Designing a nanobody against bacterial ribosomal protein uL24

A surface made largely of β-strands poses a mixed chemical problem. On this face of the bacterial large ribosomal subunit protein uL24, hydrophobic side chains lie among acidic residues, basic residues and exposed backbone. A binder must cover the nonpolar patches while supplying partners for the polar groups it takes away from water. Nothing here rests on measurement: every structure and every outcome is a prediction.

Target sequence: MNIKKGMAVRVISGNSRGEEGKVLHVFPKKDRIIIEGVNLIKRHTRPSQDNPQGGIVEREGALHVSNVMVVHGGKPTRVGFKKLDDGTKIRVSKRTGEEIG

Starting nanobody: QWQLVESGGGLVQAGGSLRLSCTASGFTFSDYTMGWYRQTAGNEREWVAAISLNGRTNYADSVKGRFTISRDNAKNTVYLQMNSLKPEDTAVYYCAAEVFDDDNPDNRYNYWGQGTPVTVSS

Predicted structure:
């Protein structure tokens, strides 16, 4: 997956289109991500070990990666990989060639 | 194994201040949203504050302007600076790490510390 925690992303389709935020979590097997402050969903929950205070809770809902683009330098970009001389891979903007970090 | 150890609790007069600390081990601390909760006897744990892995902070209305959450990733430590303390702030304070369920993306859960008691006298 080209997206990792901490990357800035913009939603390009769906109900949250146009919103931006930083990635909180990636679900690689499902091609979904959680973006901080984006796609907030109200849930009516009962108290549990994981949420001792029940009631209405707002948490970010997961979005499919096809609905987002990485933002680098304030602009959306496609993400590629560049293999360094020591064999490690870094993420780069396909627009600028610069490392996305 | 994951471990969260709270410290800094104690007895303080109303209007006073305390700084709580929570030191983490056994996981990559910088990858997790951290939070503080509190609990009085016979009641459910109440969320107090959170700081995301990206540094964004959020607070319960009851503590906004009085409490400040911060983190030091180099020390694997999250802090809660509690100012202008009131008797109603008396509770056991718990540190928590927010964990996502990779098999069920709609689920999140907390890994809990042991707690540190805080008493605010009138």
């Amino acid at each position: 997956m080209n997206i990792k925690k901490g990357m800035a992303v913009r939603v390009i389709s769906g109900n949250s289109r146009g919103e931006e935020g930083k990635v909180l979590h990636v679900f690689p097997k499902k091609d979904r991500i959680i973006i901080e402050g984006v796609n907030l969903i109200k849930r009516h929950t009962r108290p549990s070990q994981d949420n001792p205070q029940g009631g209405i809770v707002e948490r970010e809902g997961a979005l499919h990666v096809s609905n987002v683009m990485v933002v680098h330098g304030g602009k959306p970009t496609r993400v590629g990989f560049k293999k360094l001389d020591d064999g490690t891979k870094i993420r780069v903007s396909k627009r600028t060639g610069e490392e996305i970090g | 194994q994951w471990q969260l150890v709270e410290s800094g609790g104690g007895l303080v007069q109303a209007g006073g201040s305390l700084r709580l600390s929570c030191t983490a081990s056994g996981f990559t601390f910088s990858d997790y949203t951290m939070g503080w909760y509190r609990q009085t006897a016979g009641n459910e744990r109440e969320w107090v504050a959170a700081i995301s892995l990206n540094g964004r902070t959020n607070y319960a209305d009851s503590v906004k302007g009085r409490f400040t959450i911060s983190r030091d990733n180099a020390k694997n430590t999250v802090y809660l600076q509690m100012n202008s303390l009131k008797p109603e702030d008396t509770a056991v304070y718990y540190c928590a790490a927010e964990v996502f369920d990779d098999d069920n993306p709609d689920n999140r859960y907390n890994y809990w510390g042991q707690g540190t008691p805080v008493t605010v006298s009138s």

Numbering runs sequentially along each chain and follows no antibody scheme. At the start, the binder's CDR2 loop lies against target L24 and E36, while CDR3 reaches from target H25, F27 and I34 to R43, R59 and E60. Each mutant is made from the current lead, the best design so far, and compared with it.

Mutant 1. R108I and Y109R change neighbors in CDR3. Binder R108 forms a salt bridge and a hydrogen bond with target E60 but also rests against the like-charged target R59, while binder Y109 touches target D50. The mutant scores below the starting design and is dropped. The binder shifts, with I108 against target R43 and R59 and bonded backbone to backbone with target R46. The new R109 also lies near target R46, so the pair may trade one repulsion for another while losing a salt bridge.

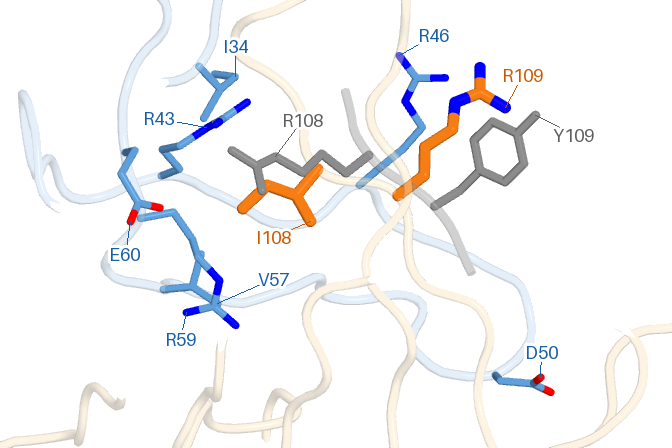
R108I and Y109R near target R43, R46, D50, R59 and E60, with old side chains gray, new ones orange and target residues blue. These views use one predicted model apiece and draw its polar contacts as dashes; the text goes by what most predictions agree on, which may be fewer bonds.

Mutant 2. N54Y in CDR2 comes with N110H in CDR3. Binder N54 touches target K22 and hydrogen-bonds to target E36, whereas binder N110 only grazes target D50. The pair is predicted to be helpful and becomes the current lead. Y54 spreads over target K22, V23, L24 and E36 and hydrogen-bonds to the backbone of target G6 and V23. H110 stays at the margin. A ring that covers surface and anchors its hydroxyl is a plausible explanation, but this mutant cannot separate the substitutions.

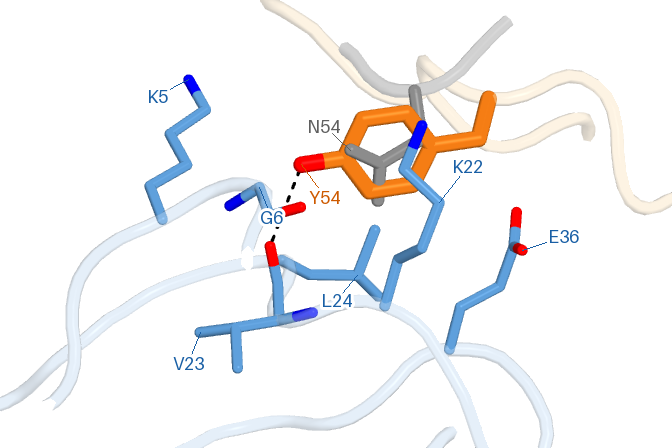
N54Y among target K5, G6, K22, V23, L24 and E36.

Mutant 3. D102P replaces a CDR3 aspartate that hydrogen-bonds to target H25. The substitution is predicted to be harmless but brings no gain, so the lead stays. Proline only brushes target F27, and binder R108 regains a salt bridge to target E60 that the lead lacks. Either the bond to H25 is worth little or its loss is offset.

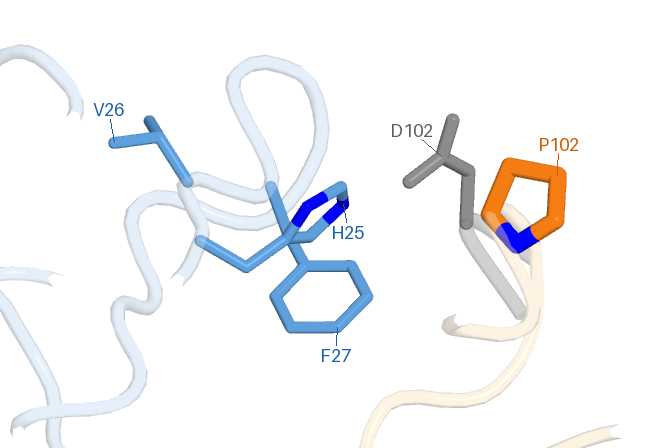
D102P beside target H25, V26 and F27.

Mutant 4. Y54N and D102P together remove the ring lying across target K22 to L24 and the bond to target H25. This mutant scores far below the current lead. N54 keeps only target K22 and E36, P102 makes glancing contact, and binder Y37 in the framework loses target Q53 and R59. Since D102P alone changes little, suspicion falls on position 54.

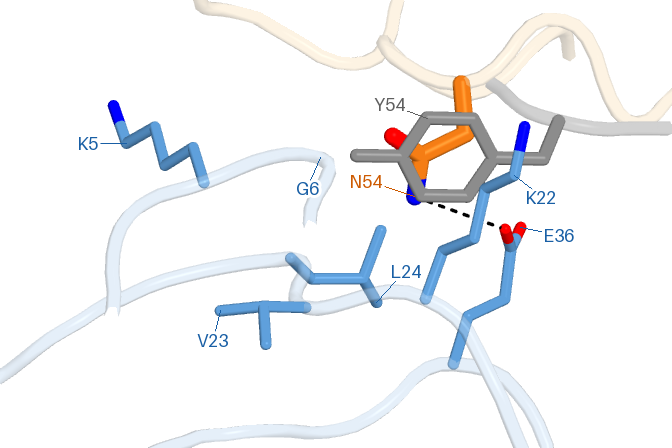
Y54N with target G6, K22, V23, L24 and E36.

Mutant 5. Y54N is now paired with F100Y. Binder Y54 bonds to the backbone of target G6 and V23, and F100 in CDR3 lies on target H25, F27 and I34. The mutant scores about level with the lead and is not adopted. N54 holds only target E36, while Y100 keeps the partners of the phenylalanine. One substitution may be compensating for the other, although the contacts do not show how.

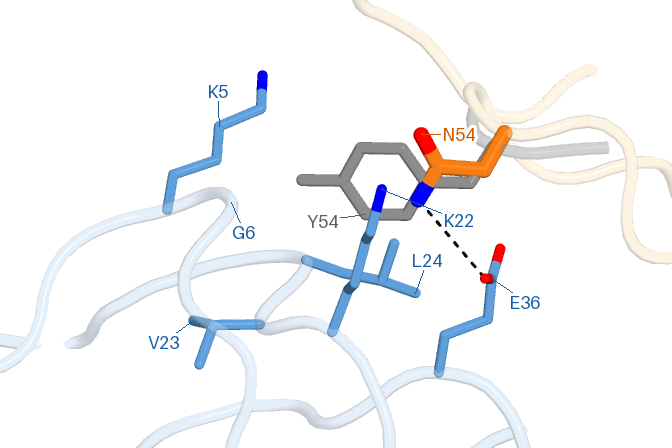
Y54N next to target K22, V23, L24 and E36.

Mutant 6. P105N and N107Y both alter CDR3, where P105 rests on target F27 and K30 and N107 has no consistent partner. The pair is predicted to be very harmful and is discarded. The binder can no longer be placed reliably, so no new contacts can be read. Losing proline may loosen the loop, or tyrosine may crowd it, and neither can be singled out.

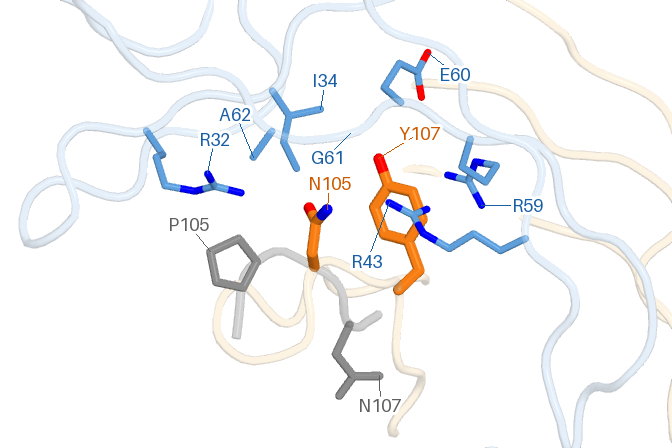
P105N and N107Y with target R32, I34, R43, R59 and E60.

Mutant 7. N58K changes a CDR2 asparagine that hydrogen-bonds to both the backbone and the side chain of target E58. It scores below the current lead. Lysine forms a salt bridge with target E60 instead, while binder R45 and W47 lose framework contacts. An exposed ion pair apparently does not repay the loss of a short amide fitted to the target strand.

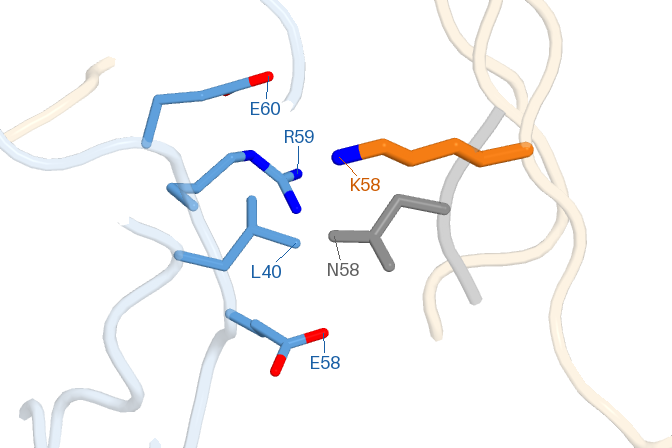
N58K near target L40, E58, R59 and E60.

Mutant 8. R56T shortens a CDR2 residue that lies along target E36 and G37 and makes a backbone hydrogen bond to E36. The substitution is predicted to be harmful, and arginine stays. Threonine hardly reaches target E36, and the hydrogen bond disappears. It probably lacks the length to cover this acidic spot, as well as the complementary charge.

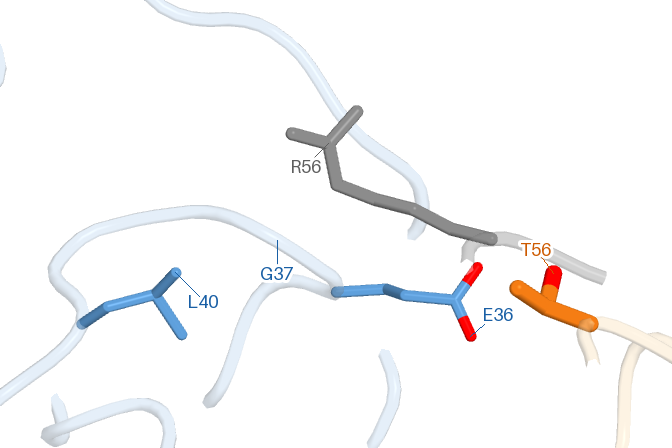
R56T beside target E36, G37 and L40.

Mutant 9. E98W puts an indole in place of the CDR3 glutamate that forms a salt bridge with target R59. The mutant scores far below the lead, and no dependable binding arrangement emerges. Tryptophan can stack on arginine in other settings, but here the lost charge pairing, the added bulk or both seem to outweigh that possibility.

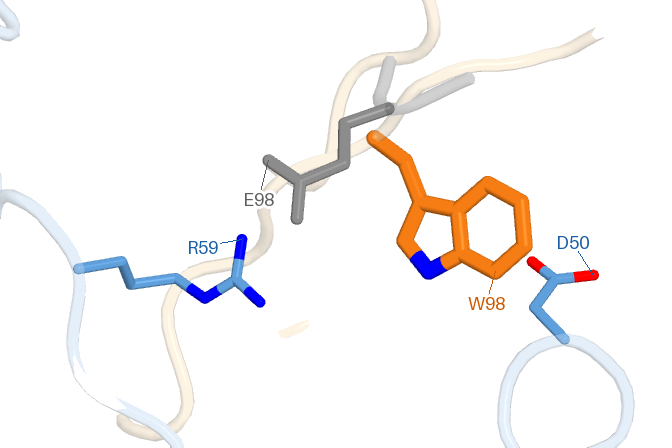
E98W with target D50 and R59.

Mutant 10. N58H returns to the asparagine that hydrogen-bonds to target E58. It is predicted to be harmful and is set aside. Histidine merely skims target L40 and E60, and binder E44 and R45 lose contacts. Like lysine, it gives up the bonds to target E58, which suggests that the size and geometry of the amide matter more than polarity alone.

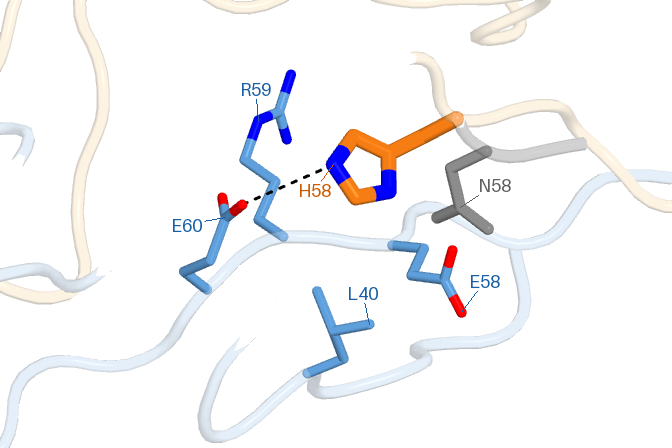
N58H near target L40, E58, R59 and E60.

Mutant 11. Y54N is made alone, replacing the tyrosine that covers target K22, V23, L24 and E36. It scores far below the current lead. Asparagine retains target K22 and E36 but loses L24 and the bonds to the backbone of G6 and V23. Because binder H110 is still present, this comparison isolates the value of the tyrosine, which probably comes from its reach and broad ring.

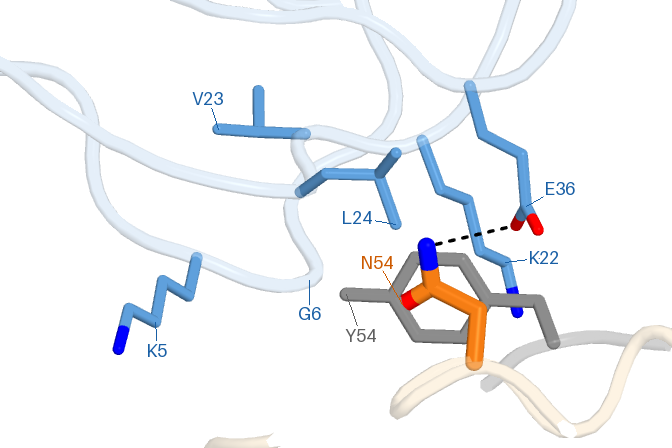
Y54N among target K5, G6, K22, V23, L24 and E36.

Mutant 12. S52I and R56K change CDR2 residues that each touch and hydrogen-bond to target E36. Together they are predicted to be very harmful, and the lead stands. I52 lies against target L24 and E36, and K56 against target E36 and G37, but neither keeps its hydrogen bond. Covering a carboxylate while removing its partners is a likely cost, though the share of each substitution is unknown.

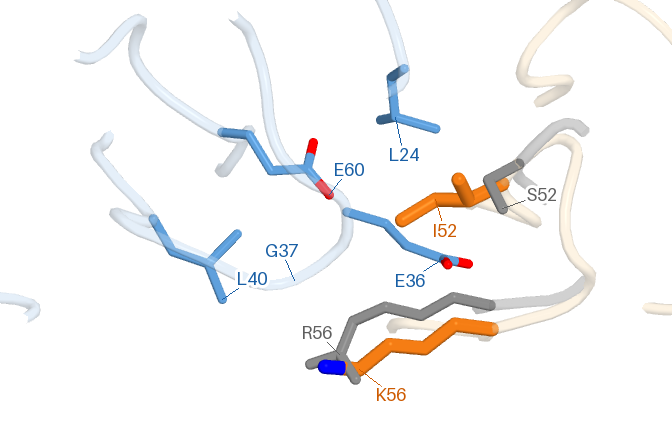
S52I and R56K with target L24, E36, G37, L40 and E60.

Mutant 13. Y54K exchanges the ring that spans target K22 to L24 and E36 for a flexible, positive side chain. The mutant scores far below the lead, and its placement on the target is uncertain. Lysine could in principle pair with target E36, but it offers no flat face and may be repelled by target K5 and K22.

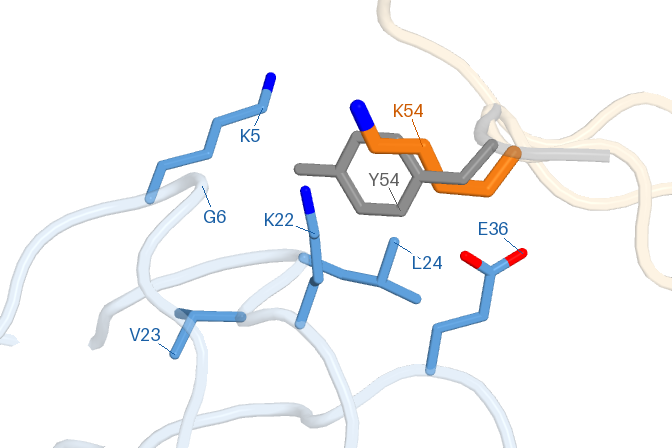
Y54K near target K5, K22, L24 and E36.

Mutant 14. F100Y, on its own, adds a hydroxyl to the CDR3 ring lying on target H25, F27 and I34. It scores above the current lead and replaces it. The ring keeps the same neighbors, and binder N58 loses its bond to the side chain of target E58, so the contacts do not explain the gain. The result does support the idea that F100Y offsets Y54N in mutant 5.

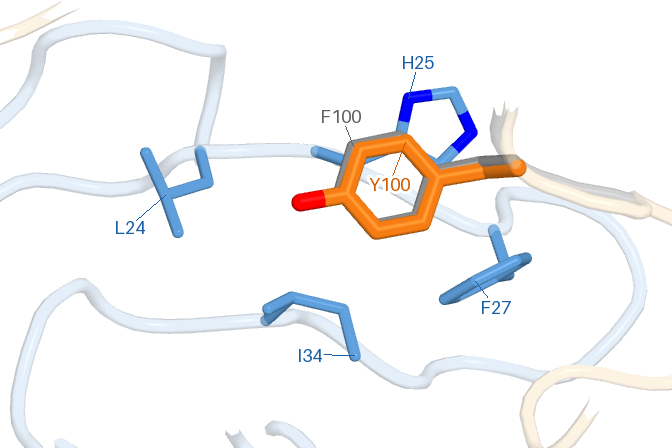
F100Y against target L24, H25, F27 and I34.

Mutant 15. R108L replaces a CDR3 arginine that, in the new lead, hydrogen-bonds to the backbone of target E60. It is predicted to be harmful and is not kept. Leucine settles against target R43, and its backbone pairs with that of target H44 and R46, while binder Y37 loses target Q53 and R59. As with isoleucine in mutant 1, an aliphatic residue here seems to draw the loop away from target E60 into a less favorable arrangement.

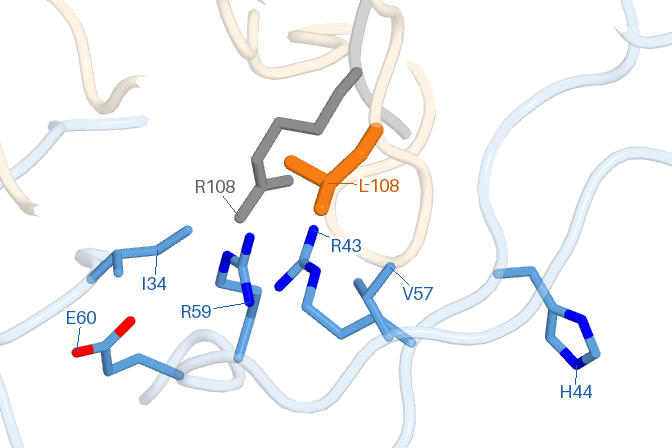
R108L with target I34, R43, H44, V57, R59 and E60.

Mutant 16. R56I puts a branched hydrocarbon where arginine lies over target E36 and G37. The mutant scores far below the lead. Isoleucine still touches target E36 but loses G37 and the backbone hydrogen bond, and framework contacts through binder R45 and W47 go too. Threonine and isoleucine are both uncharged and β-branched, and either feature may suit this position poorly.

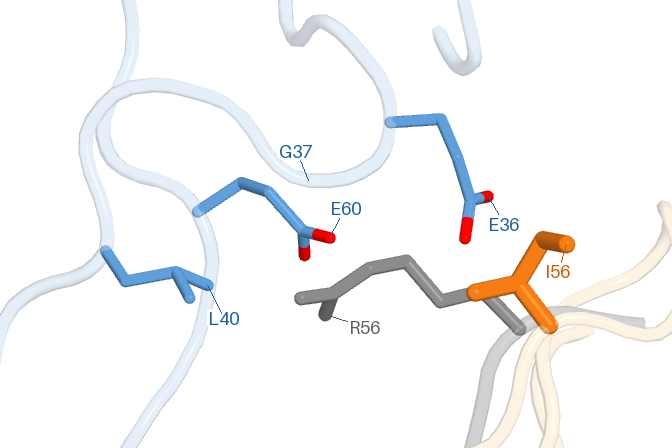
R56I beside target E36, G37, L40 and E60.

Mutant 17. D102P again removes the hydrogen bond to target H25, this time with Y100 nearby in the binder. It is predicted to be harmless, scoring about the same as the lead, and is not carried forward. Proline lightly touches target F27 and K30, and binder D103 gains a backbone hydrogen bond to target K30. The aspartate appears dispensable in both backgrounds.

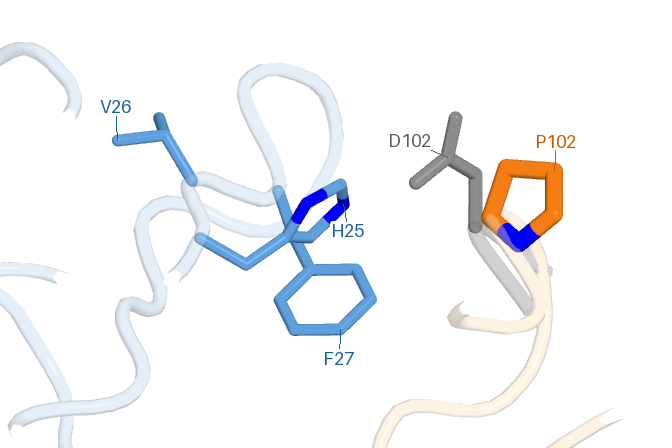
D102P next to target H25, V26 and F27.

The best design overall is mutant 14, which carries N54Y, F100Y and N110H. It scores far above the starting nanobody, and its interface is predicted with confidence.

Final sequence: QWQLVESGGGLVQAGGSLRLSCTASGFTFSDYTMGWYRQTAGNEREWVAAISLYGRTNYADSVKGRFTISRDNAKNTVYLQMNSLKPEDTAVYYCAAEVYDDDNPDNRYHYWGQGTPVTVSS

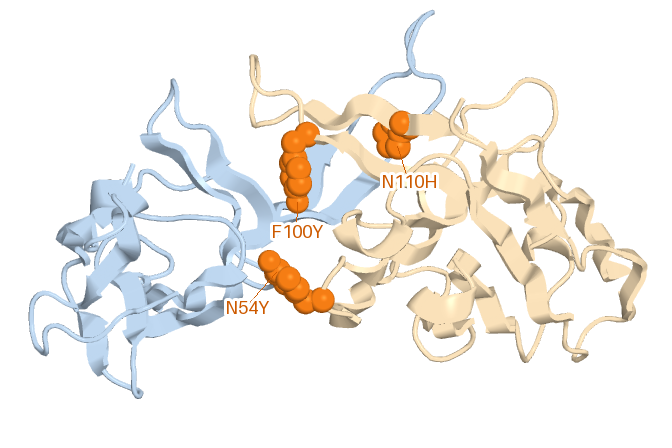
The final complex, with the target pale blue, the binder pale orange and the side chains changed by N54Y, F100Y and N110H as orange spheres.

The predictions favor a binder with tyrosines on the nonpolar patches. Binder Y54 covers target K22 to L24 while bonding to exposed backbone, and binder Y100 lies on target H25, F27 and I34. Around them, the favored residues match the target's polar groups: a small hydroxyl at 52 and a long arginine at 56 for target E36, an amide at 58 for the backbone of target E58, a carboxylate at 98 for target R59, and an arginine at 108 for the backbone of target E60. The case for binder S52, like that for P105, rests only on a paired substitution.

The modelled interface also includes a salt bridge from binder D106 to target R43 and framework contacts from Y37, E44, R45, W47 and W112, none of them tested directly. Binder position 102 tolerates proline, and H110 has no demonstrated role. The predictions argue against asparagine or lysine at 54, β-branched residues at 56, lysine or histidine at 58, tryptophan at 98 and aliphatic residues at 108. On this surface, they favor added bulk where it preserves packing and still offers a polar group to the target.